Designing a minibinder against orotidine-5'-phosphate decarboxylase

The methionine that begins the chain of orotidine-5'-phosphate decarboxylase, an enzyme of pyrimidine synthesis, offered a flexible, greasy handle at a site otherwise rich in polar side chains. A 65-residue minibinder was set against this site. All structures and binding outcomes here were predictions, with no experiment behind them.

Target sequence: MNYCESLIYNSRKYKSIVCMGLDPVLEDIPIRKDSIRNTIVAFYEGILNKCLQNHIYPACVKPNYAFYAQYGIEGLHALCDVITLFGNEGLPVILDVKRGDIGKTAIAYAKESFEFFKADAVTLSPYLGFDSIKPFTSNYPDKGYYILVKTSNKSSSEIQDIVVNNEPLYLLIAKKLIEWYAPGIGAVVGATFPQQLNDIITVFEESGKDIPLLIPGIGTQGGDMEAVIKILNNSKNKGLHRVNASSSINYAYKESQYHNKNFDEAAVEALKILNETLGY

Starting binder: MTPLEDLRERAREFVEFKAGTAWSRRGFHNHADYFQELAEAAGAPDISDEELRALVDEVLDEYGV

Computed backbone of the complex, before any changes:
């Protein structure tokens, strides 16, 4: 089994293409334990246990390093604990670090991601070129490597849409992923630009290579759920791709429709609705 | 090769693929349905849940999981 085959399998097993973000913000966590570490762990343990009880699952989880590192060493301990918590249940982990470095530095980041944190996949910046990608793919060949192609944020157009030789930069980067291809190379493509999402998926499918997408921004400003669903339903392998949602699941308890639900119940209901909306 | 020998080899390939991750023995047991798919592919579709679990546990022991 390679990473792409595992994505297809996990979409069937979990009846989901959702990547659930695990991005703690202490002021948004409605419980408290004796430490920052224990508070974060108890919050995600509560959500995980409710997923297990109700048989409602994401296809994978994605902790973002920054949301742990912002709380210092204790936050990084929580990151290790949360990865172990979900790994103990056999849920795949995408470590969102957006690393972009070369040489010995890239090798050190790959070791951190795959040996220390034991993640299944990582996010990478393409800005420094293949020198920043190859240390991950060549030294850890059975992993996922989600390379930033078109990000979901408003300012992405300042650089990623720059036209070079009659082509937008984000399409040139997509073609570099095809050139650099190794099994497990995937792309981050935001939900906020549906035409660009469709253009990128078309380029990858025409290449004949299995390039999984990680699609953030569905629950944020400008996310177009209906357009994304239509594009994914028309794609060759819907189960290859992941739609990322973080705060809309983690903090669903804050929404008026979940007023009388505990935080874990609200999160699982939001996850259930998102799975159903995506056709699961 | 017998169906059970083929199944064991397929199980080793999957366990090796995941052995370097944060997956525990419990994580692998939560994928019993994938091991059943491997059993079907190996020509052992009627393997009992108990026999399959025992085979998987032996493979996990080989990998120190």
């Amino acid at each position: 089994m390679n990473y792409c085959e595992s994505l297809i399998y996990n979409s069937r097993k979990y009846k989901s293409i959702v990547c659930m973000g695990l991005d703690p913000v202490l002021e948004d966590i409605p419980i408290r334990k004796d430490s920052i570490r224990n508070t974060i762990v108890a919050f995600y343990e509560g959500i995980l246990n409710k997923c297990l009880q109700n048989h409602i699952y994401p296809a994978c989880v994605k902790p973002n390093y920054a949301f742990y590192a912002q709380y210092g060493i204790e936050g990084l301990h929580a990151l290790c604990d949360v990865i172990t918590l979900f790994g103990n249940e056999g849920l795949p982990v995408i470590l969102d670090v957006k690393r972009g470095d070369i040489g010995k530095t890239a090798i050190a980041y790959a070791k951190e991601s795959f040996e220390f944190f034991k993640a299944d996949a990582v996010t990478l910046s393409p800005y420094l070129g293949f020198d920043s990608i190859k240390p991950f793919t060549s030294n850890y060949p059975d992993k996922g490597y989600y390379i930033l192609v078109k990000t979901s944020n408003k300012s992405s157009s300042e650089i990623q849409d720059i036209v070079v030789n009659n082509e937008p930069l984000y399409l040139l980067i997509a073609k570099k992923l095809i050139e650099w291809y190794a099994p497990g190379i995937g792309a981050v493509v935001g939900a906020t630009f549906p035409q660009q999402l469709n253009d990128i998926i078309t380029v990858f499918e025409e290449s004949g290579k299995d390039i999984p997408l990680l699609i953030p921004g569905i629950g944020t400003q400008g996310g177009d759920m209906e357009a994304v669903i239509k594009i994914l339903n028309n794609s060759k392998n819907k189960g290859l791709h992941r739609v990322n949602a973080s705060s809309s699941i983690n903090y669903a308890y804050k929404e008026s429709q979940y007023h009388n639900k505990n935080f874990d119940e609200a999160a699982v209901e939001a996850l259930k609705i998102l799975n159903e909306t995506l056709g699961y | 090769m017998t169906p059970l020998e083929d199944l064991r080899e397929r199980a080793r390939e999957f366990v090796e693929f995941k052995a370097g991750t944060a997956w525990s023995r419990r994580g692998f047991h939560n994928h019993a349905d994938y091991f059943q798919e491997l059993a079907e592919a190996a020509g052992a579709p009627d393997i009992s849940d108990e026999e399959l679990r025992a085979l998987v546990d032996e493979v996990l022991d080989e990998y120190g999981v």

The binder used two helices and the loop between them. From its first helix, Phe14 and Phe17 rested on the target's Met1, and Lys18 paired with the target's Asp120. Its loop lay near the target's Ile83, Asn88 and Lys118, and its second helix faced the target's Tyr9, Arg12, Lys13 and Glu89. Each variant was made from, and compared with, the incumbent, the best design up to that point.

Swapped into the incumbent, glycine 20 to lysine was predicted to impair binding. This loop glycine had only grazed the target's Phe114, Lys118 and Lys143. The lysine variant gained a hydrogen bond from its backbone to Lys143, but may have paid for placing a positive charge near the target's lysines or for losing glycine's backbone freedom.

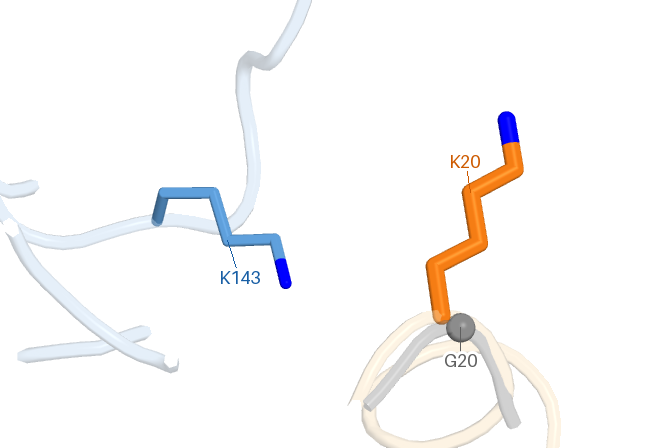
Glycine 20 to lysine beside the target's Lys143, with the old side chain gray, the new one orange and target residues blue. Throughout, dashed lines are the polar contacts of just the one model drawn; the description keeps to bonds found in a majority of the models.

Were the binder to take on threonine 21 to phenylalanine, the expected result would be a large loss of binding. The small loop threonine had lightly touched the target's Lys118, Asp120 and Lys143, whereas the variant could not be placed reliably. A bulky, nonpolar ring probably suited these charged surroundings poorly.

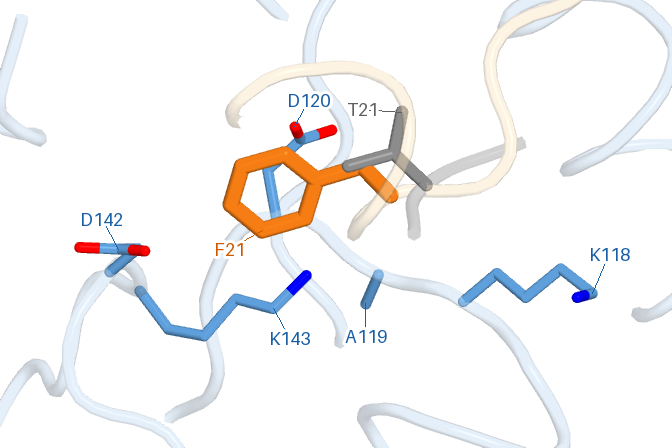
Threonine 21 to phenylalanine, overlaid on the earlier pose near the target's Lys118, Asp120 and Lys143.

Under glycine 20 to tryptophan, predicted binding was far worse. No dependable arrangement emerged to replace the glycine's light contacts. Together with the lysine result, this suggested that the loop needed either glycine's smallness or its flexibility.

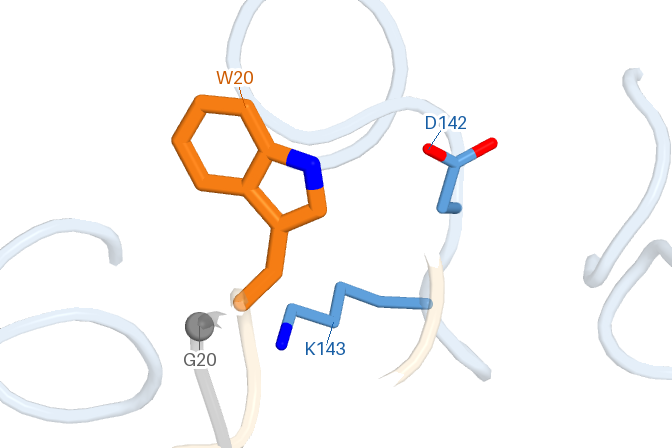
Glycine 20 to tryptophan, overlaid on the earlier pose near the target's Asp142 and Lys143.

Checked in silico, the combination of arginine 26 to histidine, glycine 27 to aspartate and glutamate 37 to methionine looked like a major downgrade. In the second helix, Arg26 and Glu37 had formed salt bridges with the target's Glu89 and Arg12, while Gly27 had bonded backbone to backbone with its Asn88. The variant gave up those complementary charges and had no convincing docked structure, though no single mutation could be blamed.

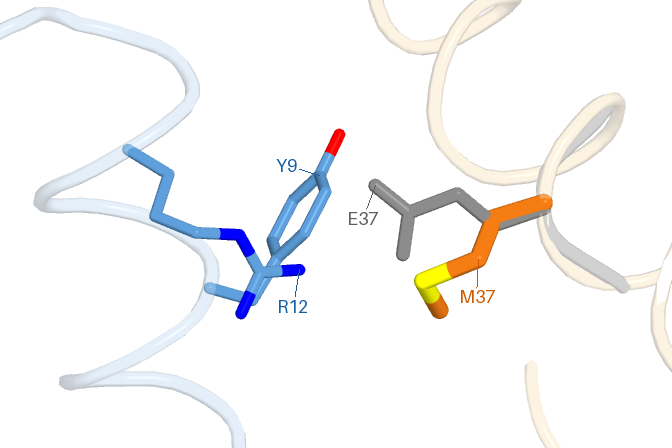
Glutamate 37 to methionine, overlaid on the earlier pose near the target's Tyr9 and Arg12.

The sequence containing tyrosine 34 to phenylalanine was predicted to bind about as tightly as the incumbent. Both rings, projecting from the second helix, lay against the target's Met1 and Tyr9, so the hydroxyl seemed dispensable. The incumbent kept its tyrosine.

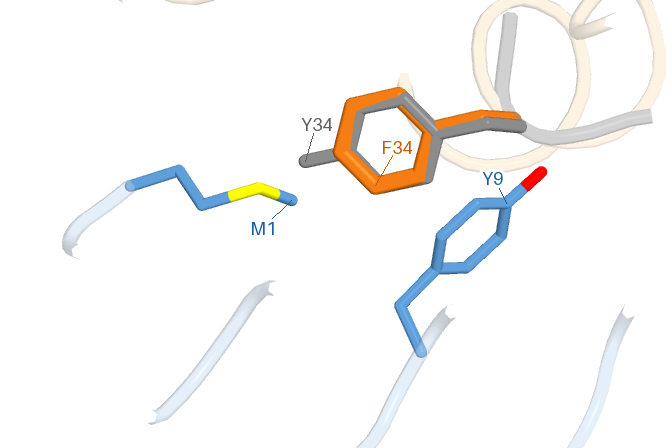
Tyrosine 34 to phenylalanine with the target's Met1 and Tyr9.

Once lysine 18 to methionine was introduced, the modelled interaction weakened sharply. Methionine has a similar shape but no charge, so it could not reproduce the salt bridge from the first helix to the target's Asp120. The complex became uncertain, suggesting that this charge pair helped anchor the binder.

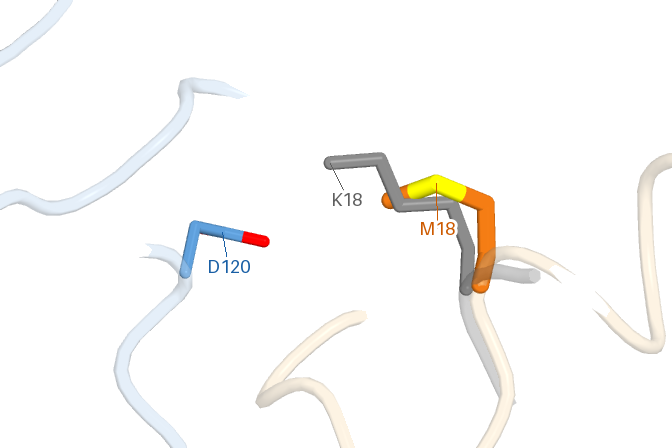
Lysine 18 to methionine with the target's Asp120.

Swapped in together, threonine 21 to arginine, glycine 27 to glutamate and glutamate 37 to arginine severely impaired predicted binding. No trustworthy pose remained. Arg21 may have crowded the target's Lys118 and Lys143, Glu27 may have disturbed the close approach to its Asn88, and Arg37 may have repelled its Arg12. These effects could not be separated.

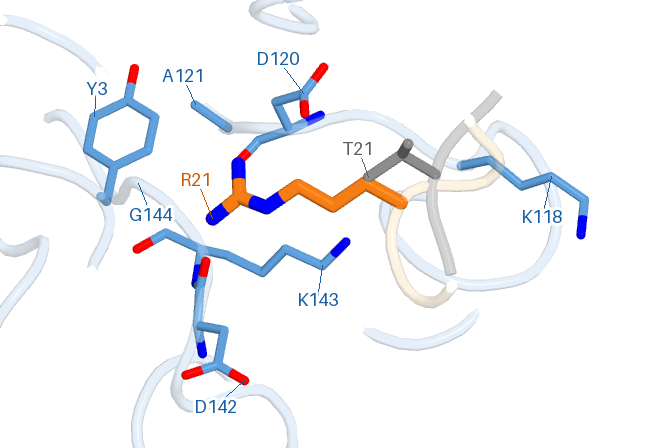
Threonine 21 to arginine, overlaid on the earlier pose near the target's Lys118, Asp120 and Lys143.

With aspartate 33 to tryptophan, the expected result was a loss of binding. From the second helix, the aspartate had made a hydrogen bond to the target's Tyr9 and a salt bridge to its Lys13. Tryptophan leaned on the same residues without those bonds, and packing apparently did not compensate.

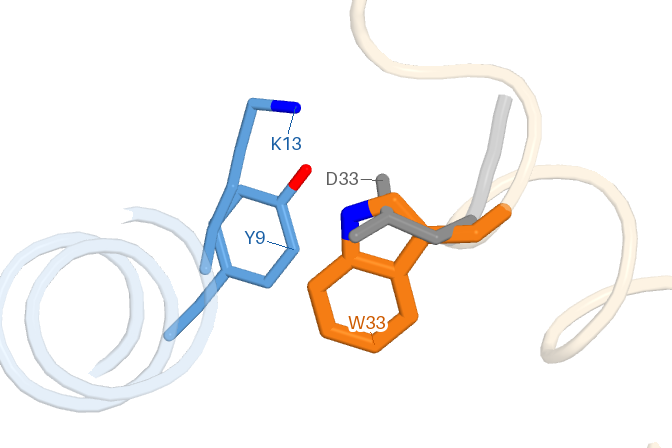
Aspartate 33 to tryptophan with the target's Tyr9 and Lys13.

Under glycine 27 to alanine, predicted binding was better. The backbone hydrogen bond to the target's Asn88 survived, and the binder's Ser24 gained a hydrogen bond to that same asparagine, although the binder's Glu37 lost its salt bridge with the target's Arg12. Alanine favors helices more than glycine does, and may have steadied the second helix while remaining small enough to fit. This variant became the incumbent.

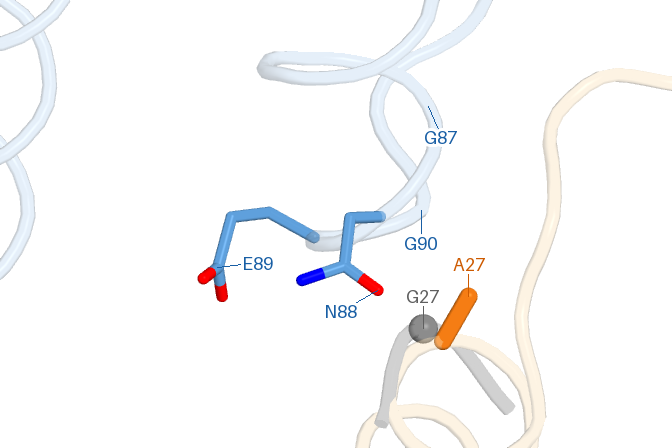
Glycine 27 to alanine beside the target's Gly87, Asn88, Glu89 and Gly90.

Checked in silico, tryptophan 23 to phenylalanine looked like a downgrade. The loop tryptophan had covered the target's Gly87 and Gly90, whose lack of side chains lets a ring lie close to the backbone. Phenylalanine reached only Gly90, and the binder's Asn30 lost its bond to the backbone of the target's Glu89. These losses apparently outweighed new packing of the binder's Thr21 on Asp120 and the return of its Glu37 salt bridge.

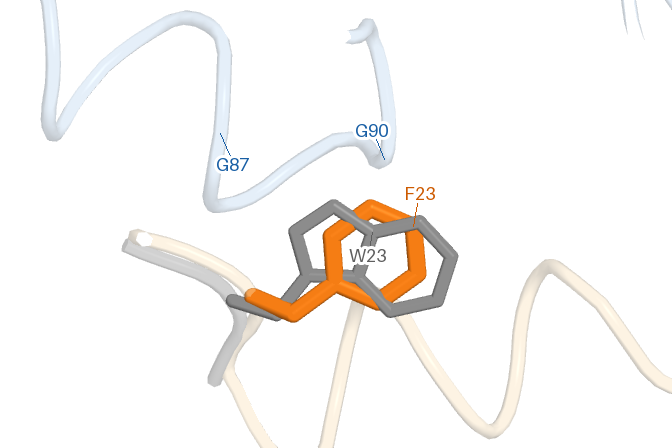
Tryptophan 23 to phenylalanine with the target's Gly87 and Gly90.

The sequence containing glycine 20 to proline was predicted to bind far more loosely. Where glycine had brushed the target, proline left no credible binding geometry. Since lysine, tryptophan and rigid proline all fared poorly, the loop may have required a backbone shape that glycine adopts most easily.

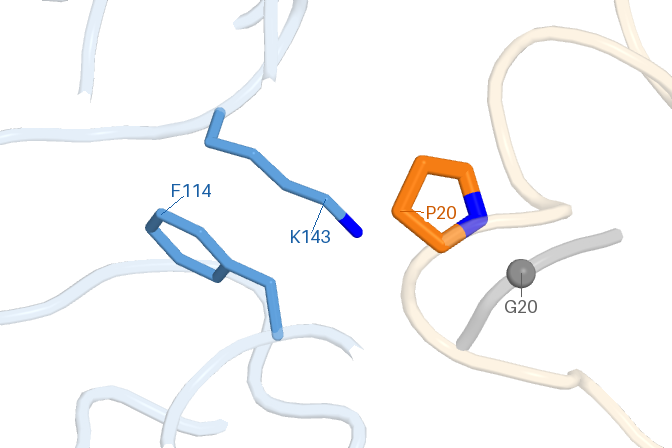
Glycine 20 to proline, overlaid on the earlier pose near the target's Phe114 and Lys143.

Once phenylalanine 14 to tyrosine was introduced, the modelled interaction persisted essentially unaltered. Either ring sat on the target's Met1. Elsewhere, the binder's His31 traded packing on the target's Gly90 for hydrogen bonds to that residue's backbone and to the target's own Tyr14, and the Glu37 salt bridge reappeared. The incumbent stayed in place.

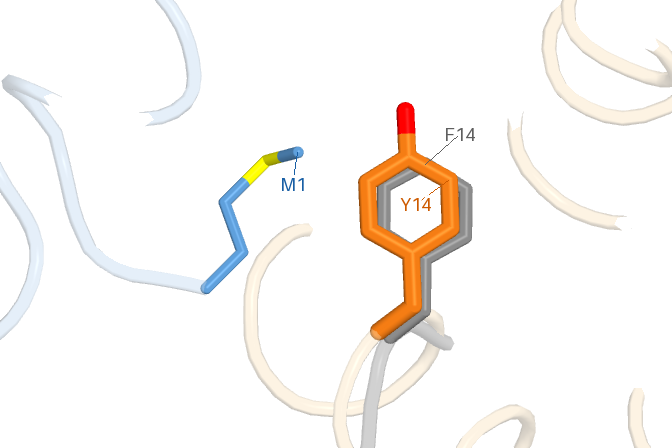
Phenylalanine 14 to tyrosine with the target's Met1.

Swapped into the incumbent together, phenylalanine 14 to tyrosine, alanine 19 to arginine and tryptophan 23 to phenylalanine boosted predicted binding. The binder's Tyr14 still met the target's Met1, and Phe23 again covered only Gly90. In the loop, Ala19 had made no lasting contact, and Arg19 merely skimmed the target's Lys143. The binder's Thr21 and Ala27 now nestled against Asp120 and Asn88, respectively, and its His31 bonded to the target's Tyr14.

Alone, the tyrosine had been neutral and the phenylalanine unfavorable. Arginine was never tried separately, so the gain could have come from it or from the combination. All three mutations were carried forward.

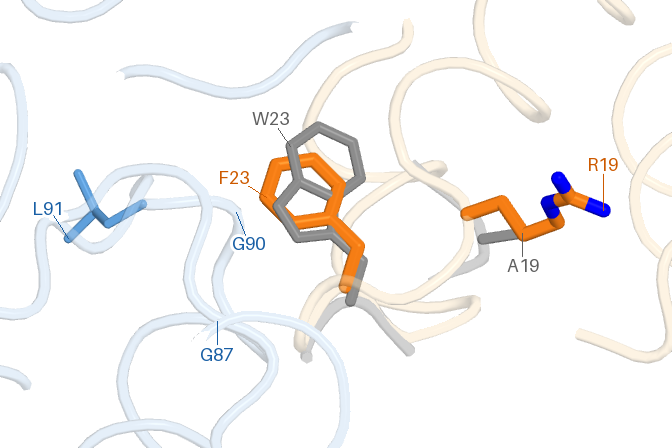
Tryptophan 23 to phenylalanine and alanine 19 to arginine, with the target's Gly87, Gly90 and Leu91.

Were the binder to take on alanine 27 to glutamine, a steep loss of binding would be expected. Alanine had sat snugly on the target's Asn88, their backbones bonded, but the glutamine variant found no secure placement. Room for only a very small side chain would explain this, and would also fit the combinations containing aspartate or glutamate here.

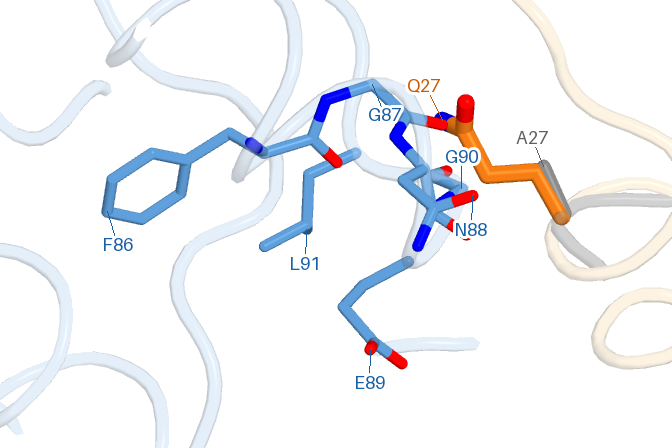
Alanine 27 to glutamine, overlaid on the earlier pose near the target's Gly87, Asn88, Glu89 and Gly90.

Under aspartate 33 to tyrosine, computed binding was much worse. The aspartate had engaged the target's Tyr9 and Lys13, while the tyrosine variant could not be positioned with confidence. As with tryptophan, a neutral ring seemed a poor substitute for a compact negative charge.

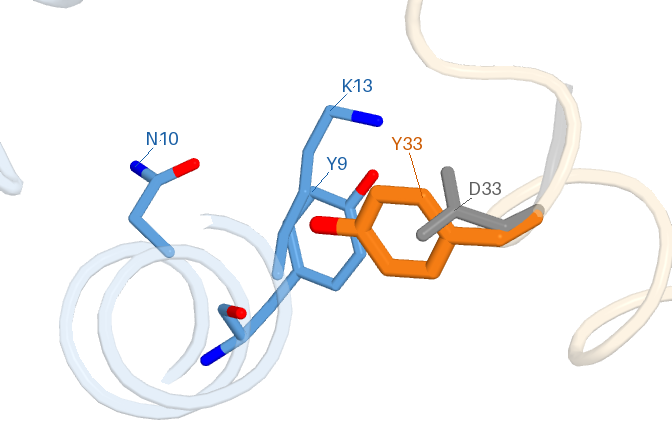
Aspartate 33 to tyrosine, overlaid on the earlier pose near the target's Tyr9, Asn10 and Lys13.

Checked in silico, glutamine 36 to arginine looked like an upgrade. Neither side chain at this second-helix position touched the target consistently, so the contacts did not explain the gain. The mutation was kept.

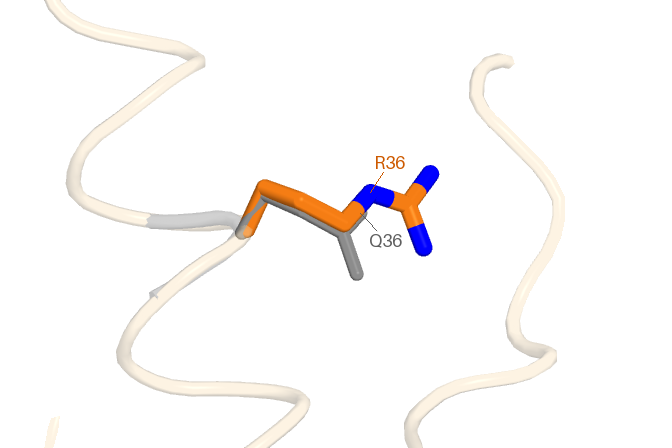
Glutamine 36 to arginine, with no target residue close enough to be drawn.

That variant was the best overall, with a confidently modelled interface and far better predicted binding than the start. It carried phenylalanine 14 to tyrosine, alanine 19 to arginine, tryptophan 23 to phenylalanine, glycine 27 to alanine and glutamine 36 to arginine.

Final binder: MTPLEDLRERAREYVEFKRGTAFSRRAFHNHADYFRELAEAAGAPDISDEELRALVDEVLDEYGV

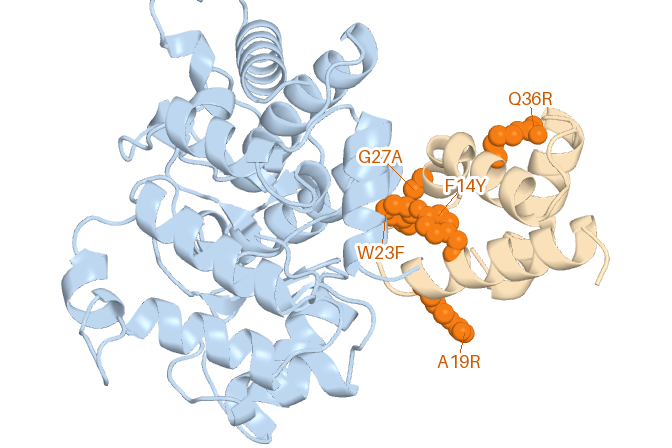
The final complex, with the target pale blue, the binder pale orange and side chains that differ from the start as orange spheres.

The predictions favored aromatic rings around the target's Met1, with phenylalanine or tyrosine serving at binder positions 14 and 34, alongside the unvaried Phe17. They favored complementary charges: the binder's Lys18 for Asp120 and Asp33 for Lys13 and, on less direct evidence, Arg26 for Glu89 and Glu37 for Arg12. Against the target's Asn88 they preferred alanine at position 27, flanked by the hydrogen-bonding Ser24, Asn30 and His31. Over the target's Gly90, phenylalanine at position 23 was favored only together with Tyr14 and Arg19, while Arg36 helped without evident contact. They disfavored replacing the binder's Gly20, putting bulk at positions 21 or 27, and exchanging the charges at 18 or 33 for neutral side chains.